The target was adenosine kinase from thrips of the subfamily Thripinae, an enzyme that phosphorylates adenosine to make AMP. The binding site centered on a helix and the loop following it, with neighboring strands alongside, and it offered a mix of hydrophobic side chains, charges and exposed backbone.

Target sequence: MEGEDDQPLLAAFGNPLWDICIHLADDKVLSEFGLADDSSQEVTAAEYESLLKAVGRYACVSYPSQACPGGSALNSLRVFQWLHGRQNGTVFFGSVGKDETSKKLLEQVSRDGVDGRFKVQPSLTGSAICLIHGHLRTLVAHLGAANVYCKDDLTNEDKRVIERVKLVYIENFFFTHSQDVIWDVVKLCKTHGVGIVVNLSGAYLFTDHATVIEALVKCANIVIGNETEFMALSKLYECKNMELPVIAGIISKEGVQNPPCMQVGEGKSVSLENLRSLEKVVVVTRGPKPVLCAYQSELRLSMPILKPRNIKDTTGAGDAFVAGFLKGLVECLDIRDCIALGCYASTEIIQQVGCRPPHHNPMKVEDIKAMYSQEMKK

The starting design was a helical minibinder of 69 residues: GREEIFEEFLERMKDYIGDDELAEELLEKFLVVLEKENPDGDSTEEEIMEMFEKFFSNFKNLREILGSV

Folding the sequences together gives this model.
């Protein structure tokens, strides 16, 4: 049996969704369902199903409708696989329903090269619909089965796969509904020297989950988020009136801690050489502004974003950045080069509609590095 | 002529949808699109057929997407 060539490099836990995009000819459906223009909300399964049954009459058939896998961590793994160029570089853990939607989702995820370890739950597969009318977008989601992942869903076989990857990527969108599973995963990672990467995911999560998110961040080797997410996290630190670069340095100073369920001195240092000496790495994305990176208690990097030639859709820019960044990490590149790959992937994805693997081949890693070195000298 | 082409479109829509009233409704939507994109009425039969094929393909895609939930 071919063991090491088939071993994934990256495992992730996330919320698999089926993302639908439909152009409306008539926006009356929005008022019929009490939906505001240019809004985003989560609804019940019954409300979501009722909306989908009604929307067909209002759709603009002149534009093709689109559907694809979604969910932030799954988007990142699909883009990672595009950069990787081989099957099975990644394994994804999440829940789906027993329905036609899950069949389509699983098929596309497999075609994108991701090893999906999906658990089947009684609820419907999670789905989100984007209704477009003119320049306005209304997003309606039902997370359904994606919200459910229990400790017993993570099998011993799954744990054996996880203990052998180089990194585990955890988004707070998943952690906040499945904390017990993630604490088991963190312990497993610490036991086997697997690197832990946490995405802050959404500033709104801090309203109800600030303390548990902080606890997870303390265990992470790498914390990724945007400006508003890091400002929300910073409220748990003594950081009043400090600027974001200083805040990032303070967060990085904490180092990497064991979870409360492990004894002091238990566990291993992270096995990846490019992380071992850096302690906690903090990566702050800022849209068009330079990416900030802090480690060893100080801001170390401020990396400009590549200028895209044709911006079509900024949805998924963050997910793509994570994909490139994680790809660099598992290949033991320096943090600067990991950020460069992240920026490259993000720039590629925003030049198309949606967060899906491009049909063209990516640039080779060495060419991306060279391009960034040239742009940084300007 | 054009009447024969539109009758063919309607029959194809009826065969796919299985509901004559919905098929007629869909044809009316197509005719609105045709008028909007061809205000001078100078499109050839081939151009109208291409417009229909794209329109009908988009409709089938929409039905498949909405039926998967």
């Amino acid at each position: 049996m071919e063991g090491e060539d088939d071993q994934p490099l990256l495992a992730a836990f996330g919320n698999p969704l089926w993302d639908i995009c439909i152009h409306l000819a008539d926006d009356k459906v929005l008022s019929e369902f009490g939906l505001a223009d240019d809004s985003s909300q989560e609804v019940t399964a019954a409300e979501y199903e009722s909306l989908l049954k009604a929307v067909g009459r209002y759709a603009c058939v002149s534009y093709p409708s689109q559907a694809c896998p979604g969910g932030s961590a799954l988007n990142s793994l699909r883009v990672f696989q595009w950069l990787h160029g081989r099957q099975n570089g990644t394994v994804f853990f999440g829940s789906v329903g027993k329905d036609e939607t899950s069949k389509k989702l699983l098929e596309q995820v497999s075609r994108d090269g991701v090893d999906g370890r999906f658990k089947v739950q009684p609820s419907l597969t999670g789905s989100a619909i984007c209704l477009i009318h003119g320049h306005l977008r209304t997003l309606v989601a039902h997370l359904g089965a994606a919200n459910v992942y229990c400790k017993d869903d993570l099998t011993n076989e799954d744990k054996r796969v996880i203990e052998r990857v180089k990194l585990v990527y955890i988004e707070n969108f998943f952690f906040t509904h499945s904390q017990d599973v993630i604490w088991d995963v963190v312990k497993l990672c610490k036991t086997h020297g697997v690197g832990i990467v946490v995405n802050l995911s959404g500033a709104y999560l801090f309203t109800d989950h600030a303390t548990v998110i902080e606890a997870l961040v303390k265990c992470a080797n790498i914390v990724i988020g945007n400006e508003t997410e890091f400002m929300a996290l910073s409220k748990l630190y003594e950081c009043k009136n400090m600027e974001l670069p200083v805040i990032a340095g303070i967060i990085s100073k904490e180092g990497v801690q064991n979870p409360p369920c492990m004894q002091v001195g238990e566990g291993k240092s992270v096995s990846l050489e490019n992380l071992r000496s850096l302690e906690k790495v903090v990566v702050v994305t800022r849209g068009p502004k330079p990416v900030l990176c802090a480690y060893q208690s100080e801001l170390r990097l401020s990396m400009p974003i590549l200028k895209p030639r044709n911006i079509k859709d900024t949805t998924g820019a963050g997910d793509a950045f994570v994909a490139g960044f994680l790809k660099g990490l598992v290949e033991c590149l320096d943090i600067r080069d990991c950020i460069a790959l992240g920026c490259y992937a993000s720039t590629e994805i925003i030049q198309q509609v949606g967060c899906r693997p491009p049909h063209h081949n990516p640039m080779k890693v060495e060419d991306i590095k060279a391009m960034y070195s040239q742009e940084m000298k300007k | 002529g054009r009447e024969e082409i539109f009758e063919e479109f309607l029959e194809r829509m009826k065969d796919y949808i299985g509901d004559d009233e919905l098929a007629e409704e869909l044809l009316e939507k197509f005719l609105v699109v045709l008028e909007k994109e061809n205000p001078d009425g100078d499109s050839t039969e081939e151009e109208i057929m291409e417009m229909f094929e794209k329109f009908f393909s988009n409709f089938k895609n929409l039905r498949e997407i909405l039926g998967s939930v």

Every structure and binding outcome here was computed, and none was measured in a laboratory. Each mutant was made from the running best and compared with it.

The first mutant changed lysine 29 to glutamine and phenylalanine 59 to leucine. In the binder's second helix, Lys29 had only grazed the target's Arg57, while Phe59, in the third helix, rested against the target's Val61. The predicted effect was favorable, and both substitutions were kept. Gln29 hydrogen-bonded to the backbone of the target's Ala59 and Val61 and lay against Cys60 and Val61, while Leu59 preserved the old hydrophobic contact. A neutral amide probably suited this loop better than a positive charge near an arginine, though the pair shared the credit.

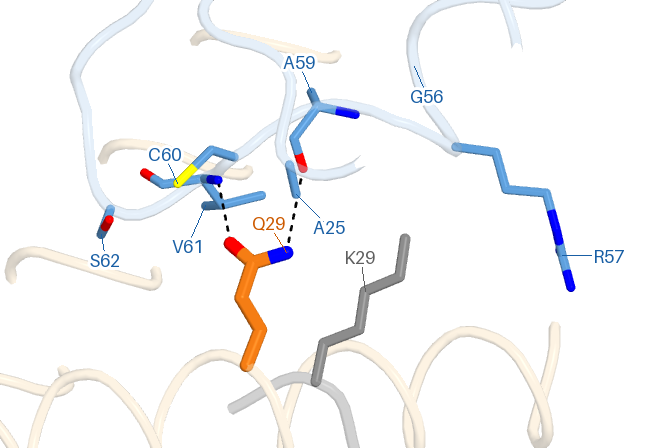
Lysine 29 to glutamine near the target's Arg57, Ala59, Cys60 and Val61, with the old side chain gray, the new one orange and target residues blue. Dashes in these pictures mark polar contacts in a single prediction; the text counts only contacts that most of the models share.

Next came leucine 22 to phenylalanine, at a second-helix position that had just brushed the target's Arg57. Predicted affinity stood above that of the running best, so the substitution was carried forward. Phe22 settled against Arg57, and the binder's Asp19 gained a salt bridge to the same residue. Aromatic rings pair well with arginine's flat, charged end, and this one may have steadied it for the aspartate.

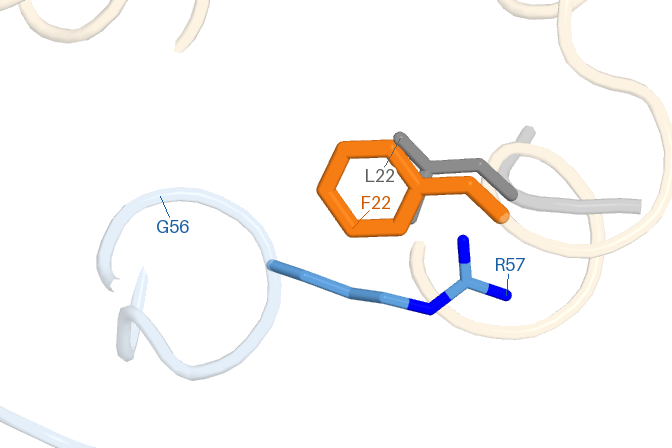
Leucine 22 to phenylalanine beside the target's Gly56 and Arg57.

The third mutant combined phenylalanine 22 to valine, glutamine 29 to tryptophan and asparagine 58 to tyrosine. Phe22 had lain against the target's Arg57, Gln29 had bonded to the loop backbone, and Asn58, in the third helix, had hydrogen-bonded to the backbone of the target's Val61 and Ser62. Together these were expected to make binding far weaker, and the mutant was dropped. It could not be placed reliably on the target. Losing the ring and swapping both amides for bulky aromatics could each have contributed.

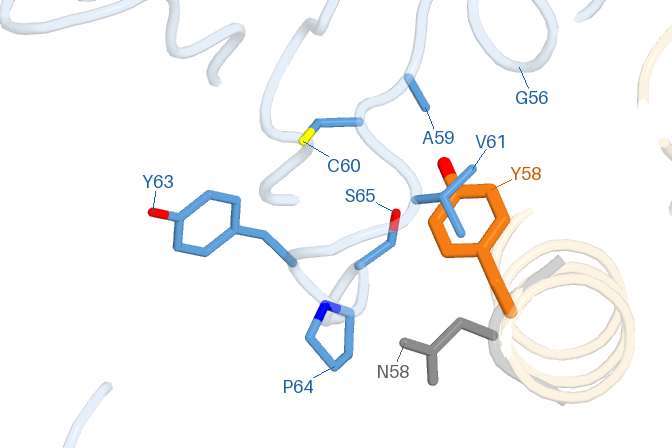
Asparagine 58 to tyrosine near the target's Cys60, Val61, Tyr63 and Pro64.

Another mutant carried phenylalanine 22 to methionine, glutamate 25 to leucine and valine 69 to alanine. Phe22 and Glu25 had both engaged the target's Arg57, the latter through a salt bridge, and the binder's terminal Val69 had touched the target's Leu52. With these in place, the design became a weaker predicted binder and was set aside. Met22 still lay against Arg57, but Leu25 and Ala69 made no lasting contact. The missing salt bridge was one plausible cost.

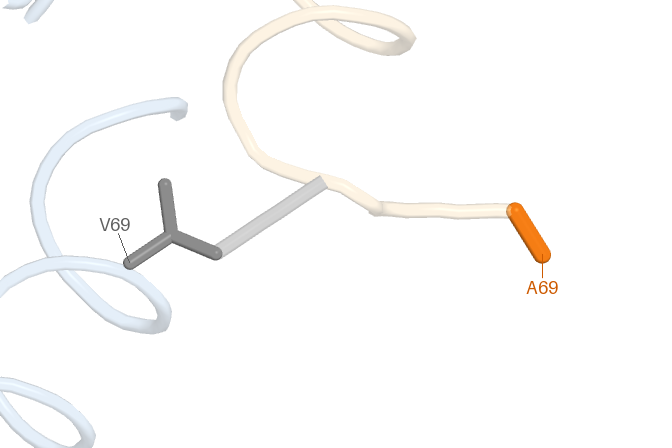
Valine 69 to alanine, with the old binder overlaid on the new pose and no target residue near enough to draw.

Leucine 59 to aspartate was paired with isoleucine 65 to leucine. Leu59 had covered the target's Val61, while Ile65, late in the third helix, nestled among the target's Ile20, Ser65, Gln66 and Ala67. Versus the running best, this mutant was modelled to bind far worse, and no dependable arrangement emerged. A charge against valine seemed the harsher change, although leucine's different branching might also have mattered.

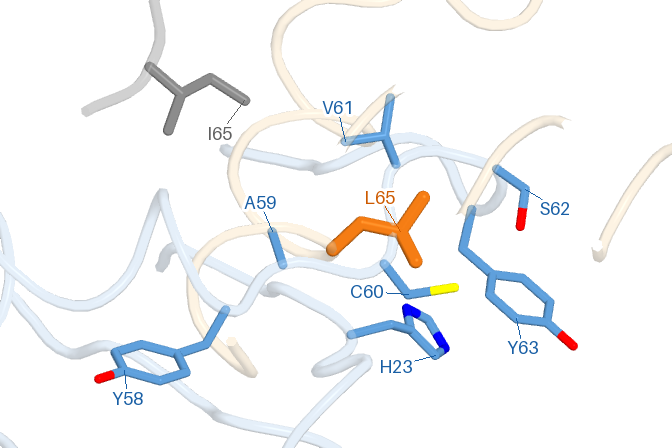
Isoleucine 65 to leucine, overlaid on the earlier design's pose, with target residues including His23, Tyr58 and Val61.

The following mutant changed glutamate 64 to leucine and isoleucine 65 to glycine. Glu64 had only skimmed the target's Lys104, whereas Ile65 sat in the patch around the target's Ile20. The computed effect was strongly unfavorable, and the binder's position became uncertain. Glycine removes the side chain and tends to loosen helices, which made it the likelier cause.

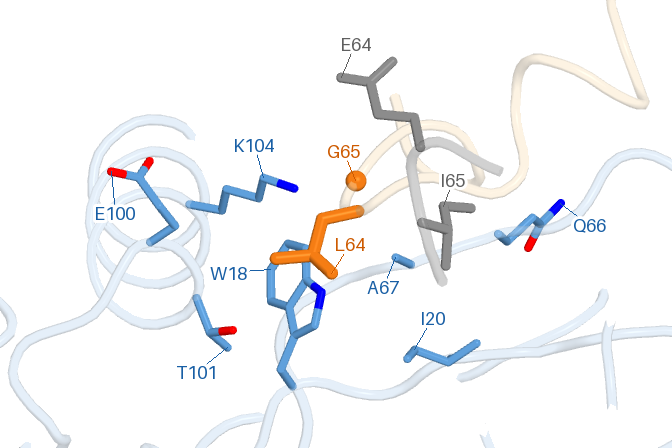
Glutamate 64 to leucine and isoleucine 65 to glycine, overlaid on the earlier design's pose near the target's Ile20, Gln66, Ala67 and Lys104.

Leucine 62 to alanine and isoleucine 65 to alanine came together. Leu62 had leaned on the target's Ile22 and Ala59, one helical turn from Ile65 and its patch. Predicted affinity fell far below that of the running best, again without a trustworthy placement. Alanine favors helices, so lost hydrophobic bulk was the more natural explanation.

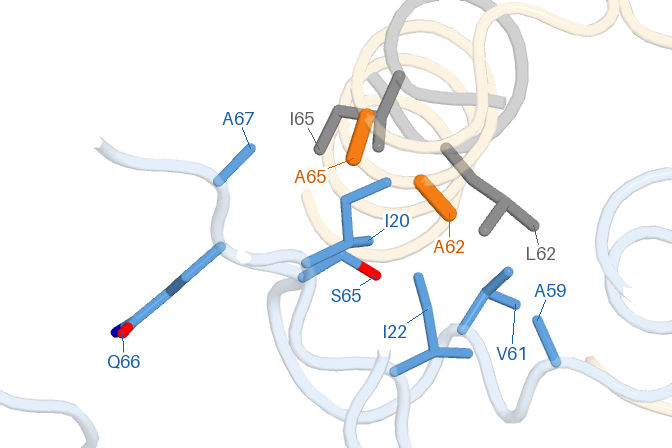
Leucine 62 to alanine and isoleucine 65 to alanine near the target's Ile20, Ile22, Ala59 and Ala67.

The eighth mutant introduced phenylalanine 55 to tryptophan, glutamate 64 to tyrosine and serine 68 to glycine. Phe55 had touched the target's Val61, Glu64 had lain at the edge of Lys104, and Ser68, in the binder's tail, had hydrogen-bonded to the target's Thr101 and Lys104. The combination was predicted to make binding much weaker. Trp55 stayed on Val61, and Tyr64 met Lys104, adding a backbone hydrogen bond. However, Gly68 kept only the backbone bond to Thr101, and the binder's Leu66 lost the target's Ile22. The larger rings may have nudged the helix out of place.

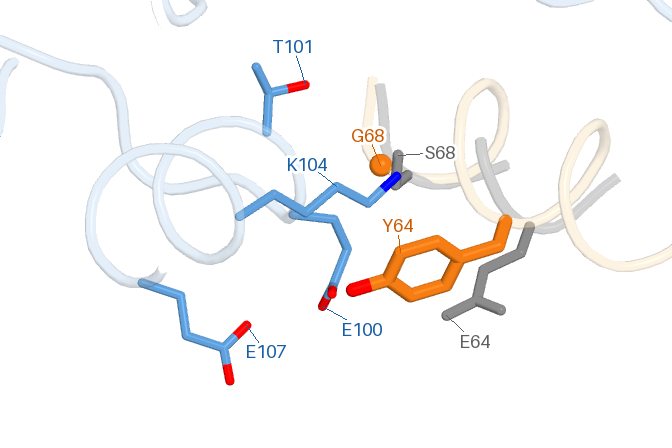
Glutamate 64 to tyrosine and serine 68 to glycine near the target's Thr101 and Lys104.

Glutamate 25 to tryptophan was tried with asparagine 58 to aspartate. The old residues had supplied a salt bridge to the target's Arg57 and hydrogen bonds to its loop backbone, respectively. The design became a far weaker binder in the prediction. Trp25 lay against the target's Arg57 and Tyr58, and Asp58 still touched Val61, but those polar interactions were gone. Aspartate matches asparagine in shape yet cannot donate a side-chain hydrogen bond, which probably explained part of the loss.

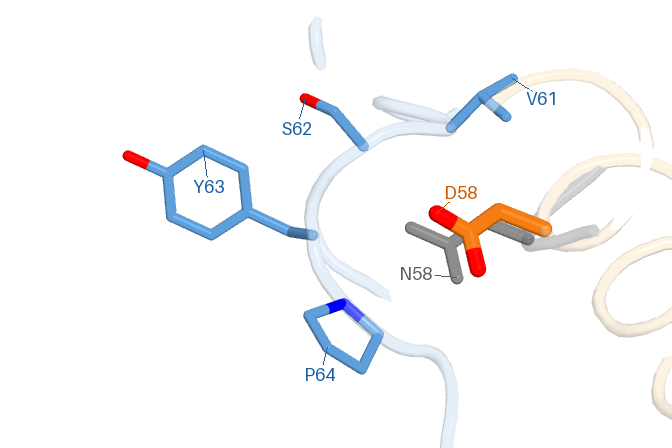
Asparagine 58 to aspartate beside the target's Val61, Ser62, Tyr63 and Pro64.

Leucine 66 to asparagine altered the end of the third helix, where the leucine had contacted the target's Ile22 and Val55. Against the running best, it was expected to bind far worse. Asn66 instead touched the target's Leu52 and hydrogen-bonded to its backbone, while the binder's Leu62 reached Gly56. Those gains apparently could not repay the lost hydrophobic fit.

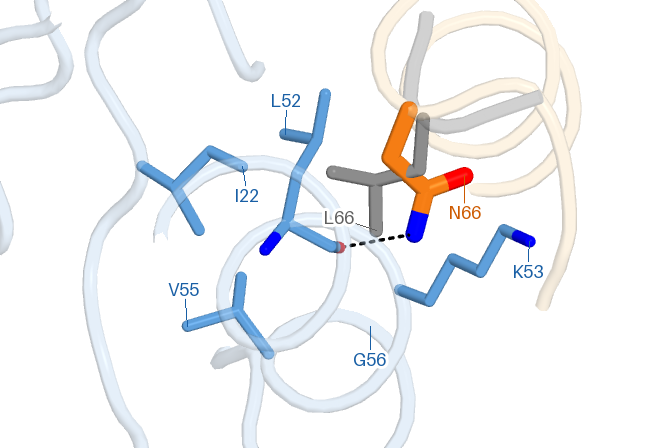
Leucine 66 to asparagine among the target's Ile22, Leu52, Val55 and Gly56.

Glutamate 21 to aspartate shortened a second-helix side chain that had glanced off the target's Arg57. It had essentially no predicted effect, and the running best stayed. Asp21 kept the same charge and faint contact, suggesting that length mattered little at this rim position.

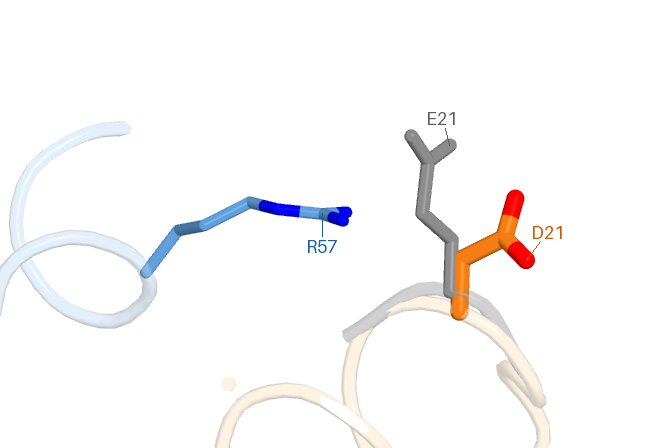
Glutamate 21 to aspartate near the target's Arg57.

Leucine 26 to methionine accompanied leucine 66 to methionine. Leu26, in the second helix, had scarcely reached the target's Val61, while Leu66 sat on Ile22 and Val55. Computed affinity stood far below that of the running best. Met26 remained marginal, and Met66 kept its partners and added the target's Leu52, but the binder's Leu62 lost Ile22. The longer side chains may have disturbed the fit, though the contacts did not fully explain so large a drop.

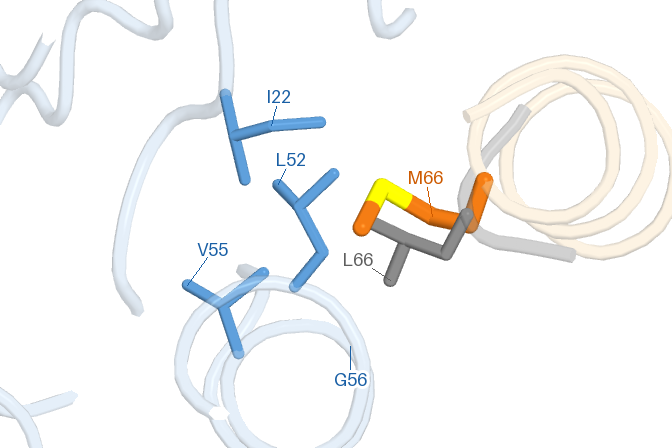
Leucine 66 to methionine among the target's Ile22, Leu52, Val55 and Gly56.

Glutamine 29 to phenylalanine replaced the amide that had bonded to the backbone of the target's Ala59 and Val61. This substitution was expected to weaken binding greatly. Phe29 rested against the target's Ala25 and Cys60 but offered no hydrogen bonds. Made alone, the change suggested that the loop valued glutamine's polar tip over extra hydrophobic surface.

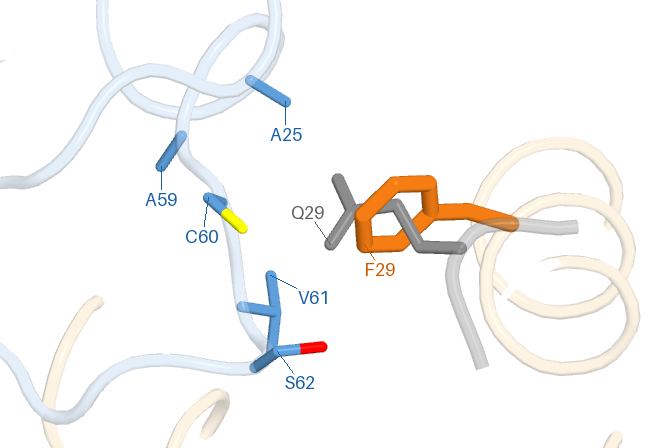
Glutamine 29 to phenylalanine near the target's Ala25, Ala59, Cys60 and Val61.

Another mutant brought together glutamate 4 to alanine, valine 33 to tyrosine and glutamate 35 to alanine. Neither glutamate, in the first and second helices respectively, had consistently touched the target, and Val33 had only grazed its Ser62. The design became a tighter predicted binder, and all three substitutions were kept. Tyr33 lay against Ser62, as did the binder's Phe55, while the alanines stayed clear of the target. Better coverage of the loop was the visible gain, though the alanines might have helped through charge or helix stability.

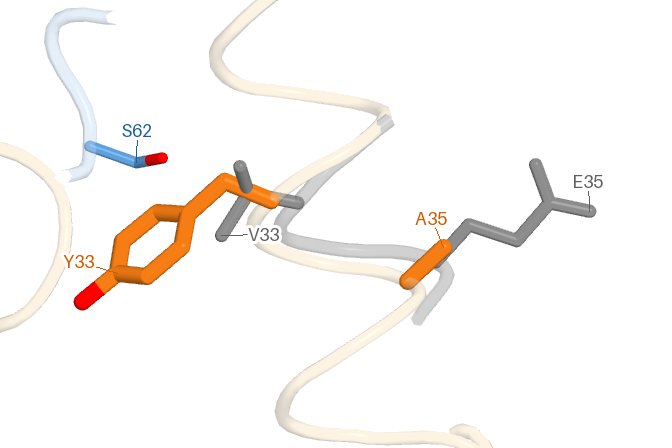
Valine 33 to tyrosine and glutamate 35 to alanine, with the target's Ser62.

Phenylalanine 22 to aspartate put a negative charge where the ring had met the target's Arg57. Versus the running best, it was predicted to bind far worse. Asp22 found no stable partner, the binder shifted, and both Asp19 and Glu25 lost their salt bridges to Arg57. Gln29 also lost its bond to the target's Ala59. The ring had apparently provided support that another acid could not.

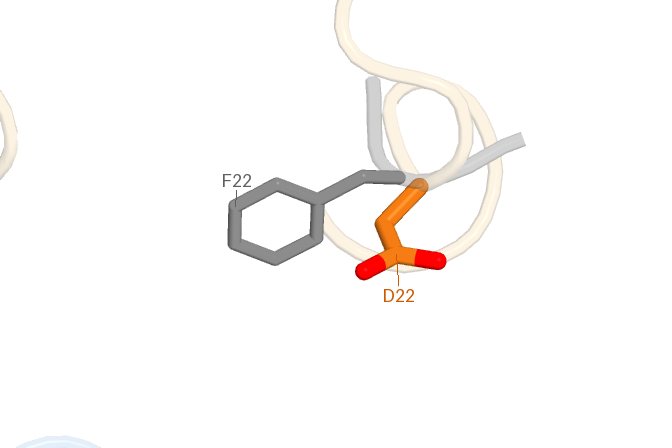
Phenylalanine 22 to aspartate, with the old binder overlaid on the new pose and no target residue near enough to draw.

The best design overall was therefore the fourteenth mutant, carrying Ala4, Phe22, Gln29, Tyr33, Ala35 and Leu59. It was predicted to bind far better than the start, with a confidently modelled interface.

Final sequence: GREAIFEEFLERMKDYIGDDEFAEELLEQFLVYLAKENPDGDSTEEEIMEMFEKFFSNLKNLREILGSV

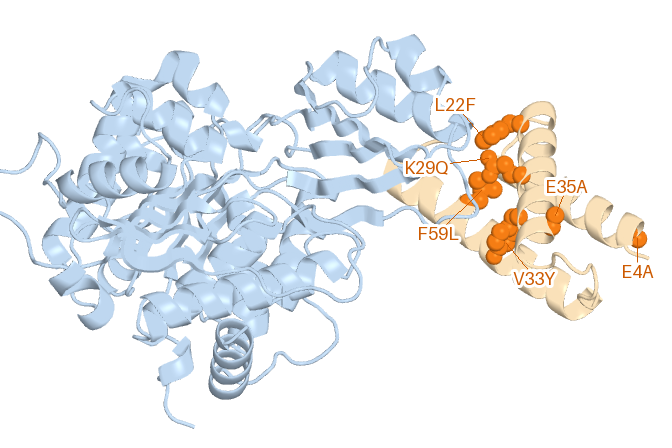
The final complex, with the target pale blue, the binder pale orange and side chains that differ from the start as orange spheres.

The predictions favored a binder that met each part of this site on its own terms. At the target's Arg57, that meant an aromatic ring at binder position 22, flanked by acids at 19 and 25. Along the target's loop, it meant backbone-bonding amides from the binder's Gln29, Asn58 and Asn61 (which was never varied), with Tyr33, Phe55 and Leu59 covering the target's Val61 and Ser62. Over the target's Ile20, Ile22 and Val55, it meant branched hydrophobic side chains: Leu62, Ile65 and Leu66.

The clearest things to avoid were an acid at binder position 22, an aromatic ring at 29 and a polar residue at 66. Mutants that shrank 62 or 65, or replaced Glu25 or Asn58, also fared poorly in the predictions, though always alongside other substitutions.